# Recognition of 5-formyltetrahydrofolate cyclo-ligase by a helical minibinder

A phenylalanine on a loop was the landmark of this site on 5-formyltetrahydrofolate cyclo-ligase from *Nitrospina gracilis*. The surface also included nonpolar strand residues, several tyrosines and glutamates, and a helix rich in lysine and arginine. An 89-residue minibinder lay against it, mainly through its second helix. All structures and outcomes here came from model predictions, not from experiments.

Target sequence: MHSKAVIRKKILAHRRTLDPETLKALSGRITETVLKLDAFRRAGTMLIYLSIPGEVETDGLVSAALDAGKRVCVPVIDSRRGELTAMHLPGWDIEFQTGPFGIREPEYRSQKRVPPEEIDLVLLPGLAFDRKGGRIGYGKGYFDRFLDRLNDRAGRIALAFDFQIHDTLPQSPLDRRVHKIITEKEIIHC

Starting binder: DKFLEMFLKAYEKLKELAKKDLTEEEKNEFFNFAFTFNRLLESMMAAMNMDDEVFEELDKIQEESKEFDEYASKLIELTDKVLEEYEKQ

Computed backbone of the complex, before any changes:
């Protein structure tokens, strides 16, 4: 079993070799699968990460969820608590700044904070995943602490490309697992 | 290449946000940008095939540095090390 750092390096290096058109197409297939899930259809309130270049792209998912009348939240840092929290996103055309590299940078606003116990479904990023719902990378500690605050009914679904799926990942007692992993090739039930 | 150019612009923004005597709103802006910046920094470190210890140092900053001043200074110090190593290659 490789260390988390070695696995992280291999996945990041591989991700950077894929061309943007391919990543966009694969992300589109993942989006189509998510929109058909019962967990998505039943969710009233969702947390969806805002993707950066190389991640499964979430803009289409956010748009579709907003169009479906869902309360969409995005992860932001609450600096007073040093923790990740959920902030309501009422639409794309307010409260965002596009950074010099096109990444959306939401401003935290406490009045838009959504209590974690109100969230029905969380869509998660990660660097690598195993088939039992283990994950590593990309803000893992922040997400693990956040996941602890969800109600027991909340779904935890990871979005990943197939190449990010491994047989086994190293895990610690504080690590939190996801319930499903959606790739461009399959739905993995953890 | 385009990724390096994007990374360098992101780093300039990080440093501009990392000023002394910030309001709570300004600290929030810094931490939210750093959340994105750290993902770019990991990509940079991987592309340079840097040692595992560098990745572990970033993990420690994210897990252990709760105060703004400590977090900002350690993240900038680490990023400078990464860029210095890039210039050697």
């Amino acid at each position: 079993m490789h260390s988390k750092a070695v696995i992280r390096k291999k996945i990041l290096a591989h991700r950077r070799t894929l061309d943007p058109e391919t990543l966009k197409a694969l992300s589109g297939r993942i989006t189509e699968t998510v929109l058909k899930l019962d967990a998505f259809r039943r969710a009233g309130t969702m947390l969806i990460y805002l993707s950066i270049p190389g991640e499964v792209e979430t803009d289409g998912l956010v748009s579709a969820a907003l169009d479906a009348g869902k309360r969409v939240c995005v992860p932001v840092i609450d600096s007073r608590r040093g923790e990740l929290t959920a902030m309501h996103l009422p639409g794309w055309d307010i409260e965002f700044q596009t950074g010099p590299f096109g990444i959306r940078e939401p401003e935290y606003r406490s009045q838009k904070r959504v209590p974690p116990e109100e969230i029905d479904l969380v869509l998660l990023p990660g660097l690598a995943f195993d088939r039992k719902g283990g994950r590593i990378g990309y803000g893992k500690g922040y997400f693990d602490r956040f996941l602890d605050r969800l109600n027991d009914r909340a779904g935890r679904i990871a979005l990943a490309f197939d190449f990010q799926i491994h047989d086994t990942l190293p895990q610690s007692p504080l690590d939190r697992r996801v319930h499903k992993i959606i790739t461009e090739k399959e739905i993995i039930h953890c | 290449d385009k990724f390096l150019e994007m990374f360098l612009k992101a780093y300039e923004k990080l440093k501009e946000l990392a000023k002394k005597d910030l309001t709570e709103e300004e600290k929030n802006e810094f931490f939210n940008f750093a959340f994105t910046f750290n993902r770019l920094l990991e990509s940079m470190m991987a592309a340079m095939n840097m040692d595992d210890e560098v990745f572990e140092e970033l993990d420690k900053i994210q897990e252990e540095s709760k105060e703004f001043d400590e977090y900002a200074s350690k993240l900038i110090e680490l990023t400078d090390k990464v860029l210095e190593e890039y210039e050697k290659q």

Each variant was made from, and compared with, the parent sequence, meaning the best design up to that point. All mutations were in the binder.

## 1. Phe35→Ile

Phe35→Ile ranked worse than the parent sequence. From helix 2, the phenylalanine had touched target Ile77, Leu84 and Tyr142. Isoleucine no longer reached Leu84, which suggested that the smaller side chain underfilled this hydrophobic patch.

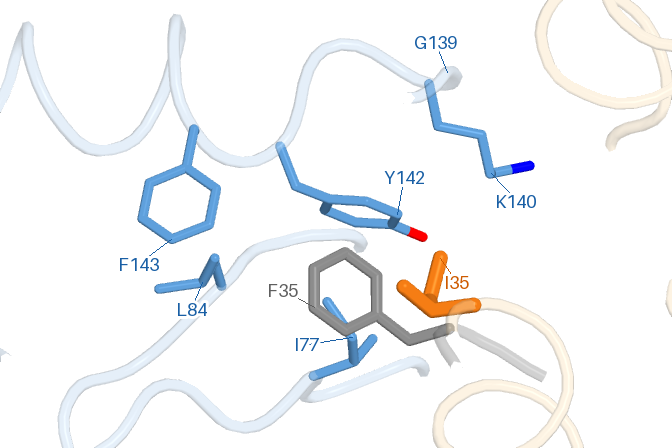
Phe35→Ile, with the old side chain gray, the new one orange and target residues, including Ile77, Leu84 and Tyr142, blue. Dashes in these pictures mark polar contacts in a single prediction; some don't hold up in repeat predictions, and the text doesn't count them.

## 2. Arg39→Val

The Arg39→Val variant was predicted to bind worse. This helix 2 arginine had formed a salt bridge with target Glu55 and a hydrogen bond to the Leu50 backbone. Valine preserved the contacts with target Ile52 and Tyr138 but could make neither polar interaction, a likely reason for the decline. The binder also shifted position.

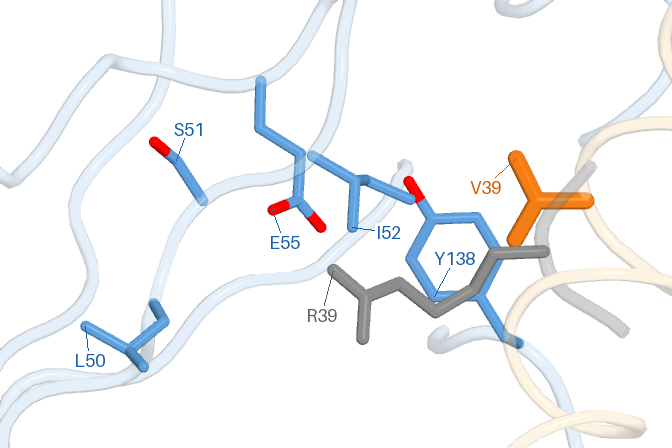
Arg39→Val with target Leu50, Ile52, Glu55 and Tyr138.

## 3. Phe55→Glu

Phe55→Glu left the ranking about the same and was not kept. In helix 3, the ring had rested against target Lys9, whereas glutamate touched Ala5 and paired with Arg8. Binder Asp52 meanwhile lost its salt bridge to target Lys9, so gain and loss may have cancelled.

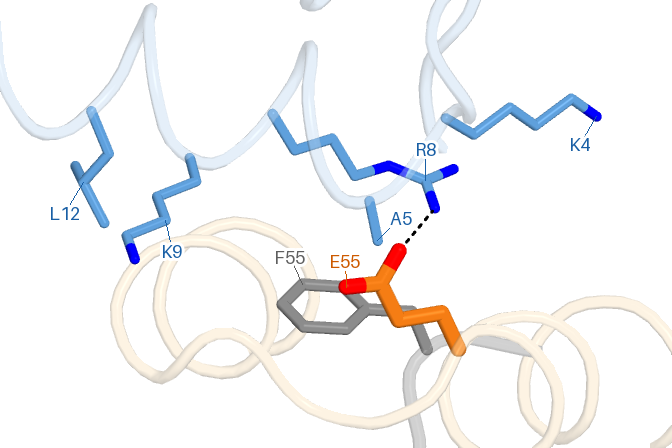
Phe55→Glu with target Ala5, Arg8 and Lys9.

## 4. Lys9→Met

Predicted binding was essentially unchanged by Lys9→Met, and the parent sequence stood. The binder's lysine, in helix 1, had leaned on target Pro100. Methionine reached target Phe101 as well, but this extra nonpolar contact brought no evident benefit.

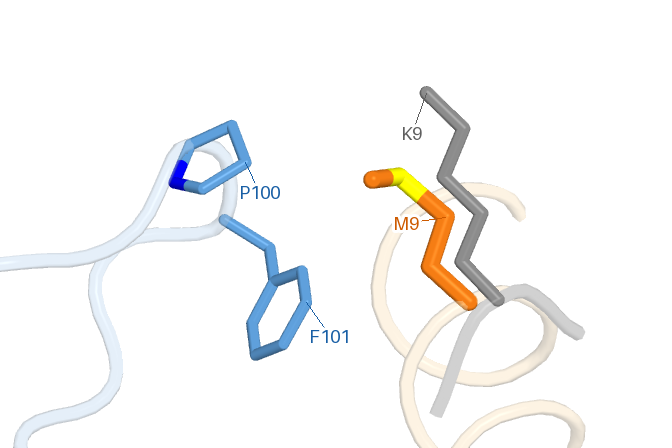
Binder Lys9→Met with target Pro100 and Phe101.

## 5. Leu40→Met

Leu40→Met ranked about level with the parent sequence and was set aside. The helix 2 side chain traded target Phe101 for Ile103, while binder Thr36 lost its own contact with that isoleucine. Hydrophobic packing seemed to have been redistributed without being improved.

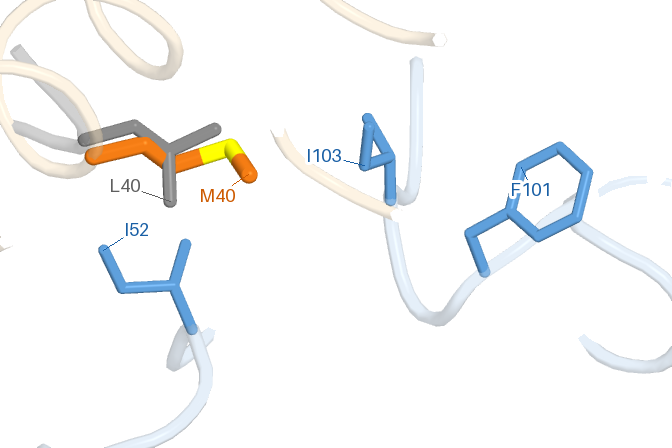
Leu40→Met with target Ile52, Phe101 and Ile103.

## 6. Phe35→Trp

Phe35→Trp ranked better, and this variant became the parent sequence. Tryptophan retained target Ile77, Leu84 and Tyr142 and extended to Pro75 and Phe143, although binder Arg39 lost its backbone hydrogen bond. Taken with the isoleucine result, this suggested a hydrophobic pocket that a larger aromatic ring filled more completely.

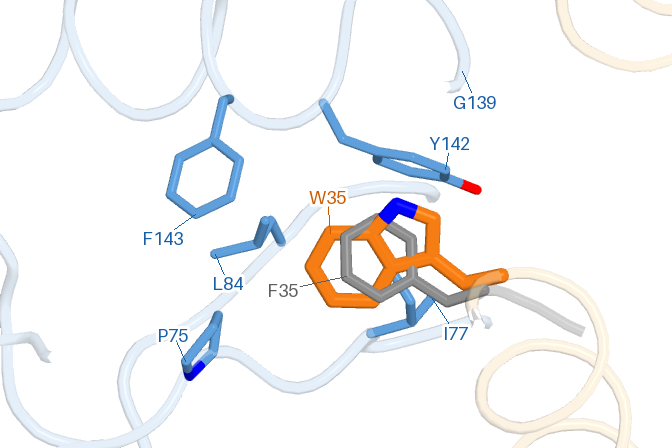
Phe35→Trp with target Pro75, Ile77, Leu84, Tyr142 and Phe143.

## 7. Asn28→Phe

With Asn28→Phe, the design was predicted to bind worse. The helix 2 asparagine had hydrogen-bonded to target Ser79 and to the backbone at Ile77 and Ser79. Phenylalanine lay against target Val76, Ile77, Asp78 and Tyr108, but in this background the packing apparently did not repay the lost bonds. The salt bridge from binder Lys13 to target Glu105 also disappeared.

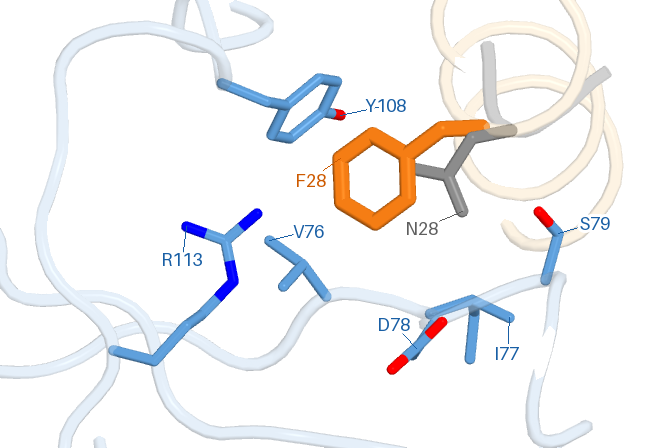
Asn28→Phe with target Val76, Ile77, Asp78, Ser79 and Tyr108.

## 8. Thr36→Tyr

The Thr36→Tyr variant ranked worse. Threonine, in the middle of helix 2, had touched target Ile103, and tyrosine added Ile52 and Glu105. However, binder Lys13 and Phe33 both came away from target Phe101, so the bulky ring may have disturbed the surrounding fit.

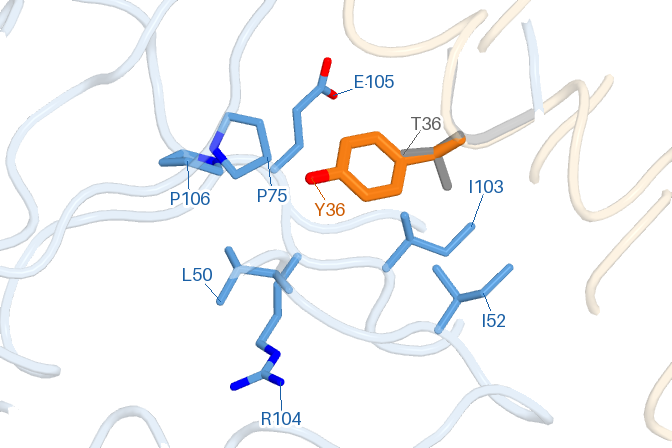
Thr36→Tyr with target Ile52, Ile103 and Glu105.

## 9. Asn28→Phe, Glu29→Arg, Met44→Phe and Glu63→Asp

Together, Asn28→Phe, Glu29→Arg, Met44→Phe and Glu63→Asp gave a variant predicted to bind better, and all four were carried forward. Phe28 again gave up the asparagine's hydrogen bonds, but now met target Pro106, Tyr108 and Gln111. Binder positions 29 and 44, in helix 2, had no consistent target contact before or after. In helix 3, the shorter Asp63 lost the glutamate's salt bridge to target Lys140.

Since Asn28→Phe alone had ranked worse, the accompanying mutations mattered. They may have helped the ring settle beside proline and tyrosine, both natural partners for it, but no single mutation could be credited.

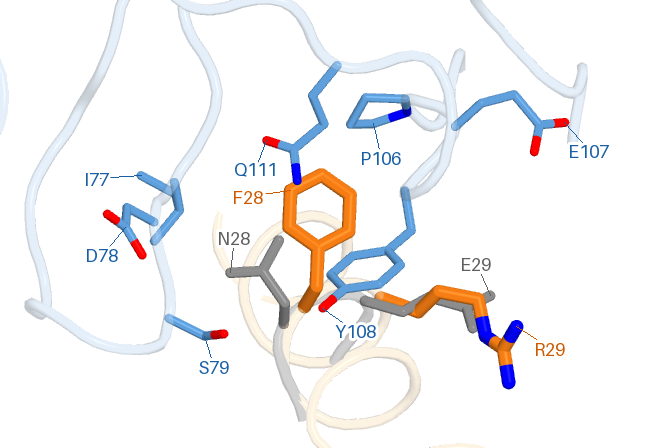
Asn28→Phe and Glu29→Arg with target Pro106, Glu107, Tyr108 and Gln111.

## 10. Glu24→Arg, Asn32→Gln, Arg39→Lys and Glu42→Gly

The combination of Glu24→Arg, Asn32→Gln, Arg39→Lys and Glu42→Gly, all in helix 2, ranked far worse. Position 24 went from marginal contact to none that persisted. Gln32 kept the hydrogen bond to the target's Ile77 backbone, but touched Val76 in place of Ile77 and Pro106.

Lys39 did not reproduce the salt bridge to target Glu55, and Gly42 abolished the one to target Arg8. Those losses, along with glycine's tendency to destabilize helices, were plausible causes, though the individual effects could not be separated.

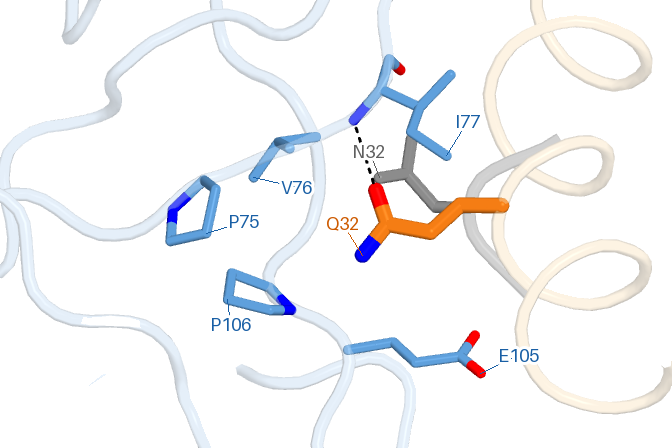
Asn32→Gln with target Val76, Ile77 and Pro106.

## 11. Lys13→Val

Lys13→Val produced a design predicted to bind far worse. The lysine had reached from helix 1 to pair with target Glu105, while the short, uncharged valine touched only Pro100. Binder Phe28 also lost contact with target Pro106. The salt bridge may have helped to hold this side of the interface in place.

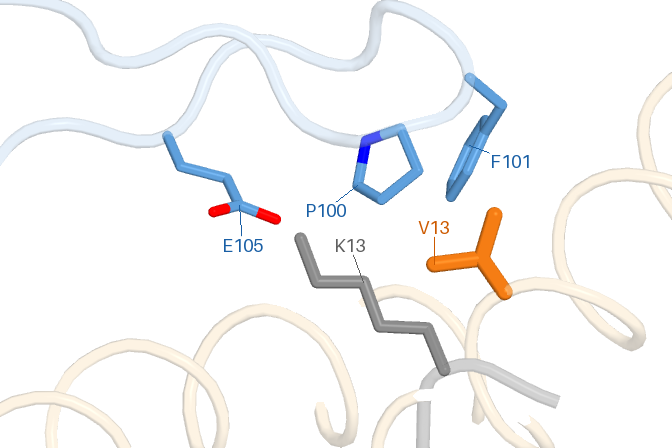
Lys13→Val with target Pro100, Phe101 and Glu105.

## 12. Phe55→Val

After Phe55→Val, the design ranked worse. The ring's contact with target Lys9 vanished, valine merely grazed Arg8, and the binder moved on the target. Because glutamate had been tolerated here, reach toward the target's basic helix seemed more important than aromatic character.

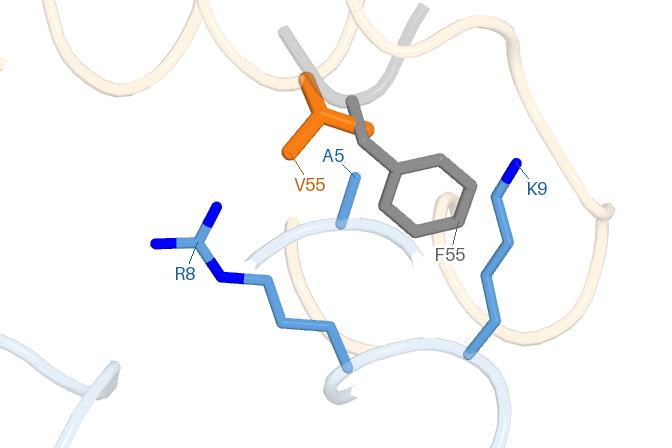
Phe55→Val with target Ala5, Arg8 and Lys9.

## 13. Asp52→Glu

Asp52→Glu made no appreciable difference to the ranking, so aspartate stayed. Both acids, in helix 3, touched target Val6 and formed a salt bridge with target Lys9. Glutamate added some packing against that lysine, but either length appeared adequate for the charge pair.

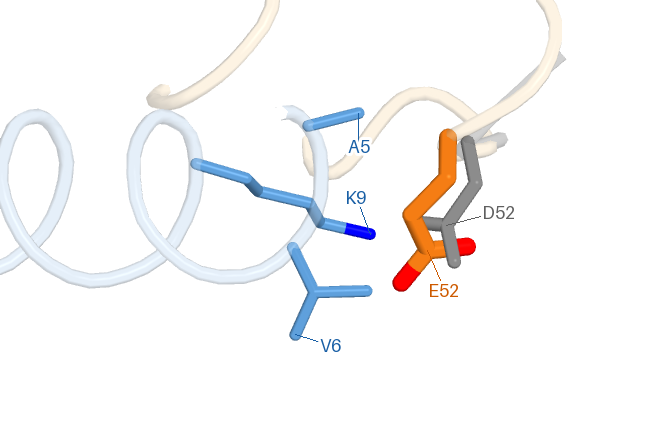
Asp52→Glu with target Ala5, Val6 and Lys9.

## 14. Arg39→Ser

The Arg39→Ser variant was predicted to bind far worse. Serine lost the salt bridge to target Glu55 and scarcely reached Ile52 and Tyr138, and the binder's placement changed. Valine, in an earlier parent sequence, had at least maintained that packing. Arginine therefore probably contributed through both its long stem and its charged tip.

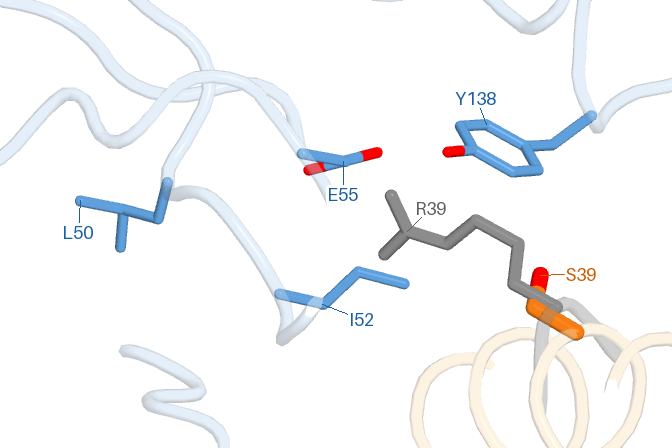
Arg39→Ser with target Leu50, Ile52, Glu55 and Tyr138.

## 15. Met6→Asn

Met6→Asn ranked better and entered the parent sequence. The helix 1 methionine had touched target Pro53, Phe101 and Ile103, of which asparagine kept only Phe101. Elsewhere, binder Phe3, Phe33 and Trp35 gained contacts with target Phe101, Ile103 and Gly139, respectively, while other contacts were lost. A smaller residue may have let its neighbours settle, but the contacts offered no clear explanation.

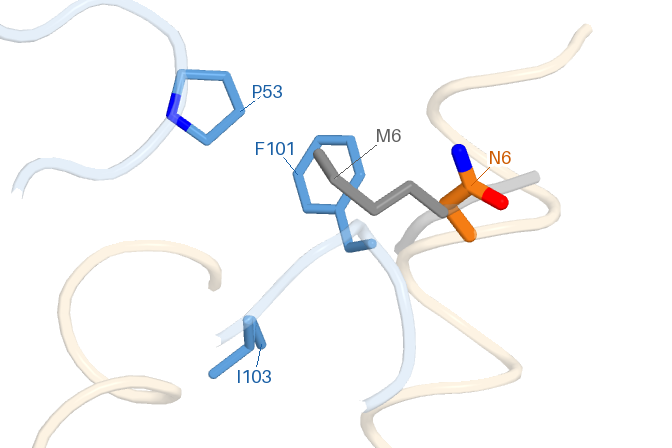
Met6→Asn with target Pro53, Phe101 and Ile103.

## 16. Met45→Phe

With Met45→Phe, the design ranked worse. Neither side chain at this helix 2 position engaged the target consistently. Binder Glu24 lost a hydrogen bond to target Ser79, among other distant changes, but local contacts did not account for the result.

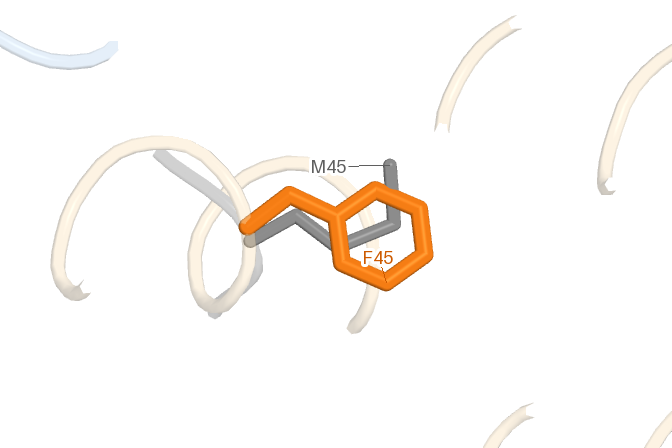
Met45→Phe, with no target residue near enough to be drawn.

## The resulting design

The best design was variant 15, which carried Met6→Asn, Asn28→Phe, Glu29→Arg, Phe35→Trp, Met44→Phe and Glu63→Asp. It ranked far better than the starting binder, and its interface was predicted with confidence.

Final binder: DKFLENFLKAYEKLKELAKKDLTEEEKFRFFNFAWTFNRLLESFMAAMNMDDEVFEELDKIQDESKEFDEYASKLIELTDKVLEEYEKQ

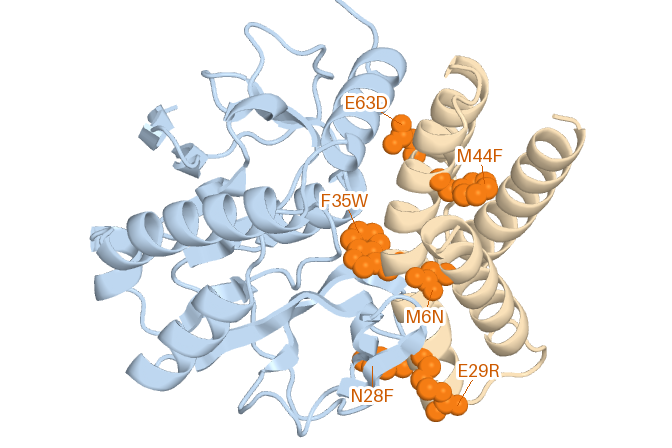
The final complex, with the target pale blue, the binder pale orange and side chains that differ from the start as orange spheres.

## What this target wanted from a binder

The predictions favored a central helix with a large aromatic residue at position 35, best tryptophan among those tried, facing target Ile77, Leu84, Tyr142 and Phe143. They also favored Arg39 opposite target Glu55 and Lys13 opposite target Glu105.

In the final model, binder Glu42, Asp52 and Asp59 complemented target Arg8 and Lys9, and Asn32 hydrogen-bonded to the target backbone, although none of these interactions was removed in isolation. Position 55 appeared to need reach, supplied by either phenylalanine or glutamate. Asparagine was preferred to methionine at 6, while phenylalanine at 28 was favored only as part of a combination.

The changes to avoid, according to the predictions, were short side chains at 13, 35, 39 and 55, tyrosine at 36 and phenylalanine at 45. Methionine at 9 or 40 brought no advantage, and extra contact did not by itself improve predicted binding.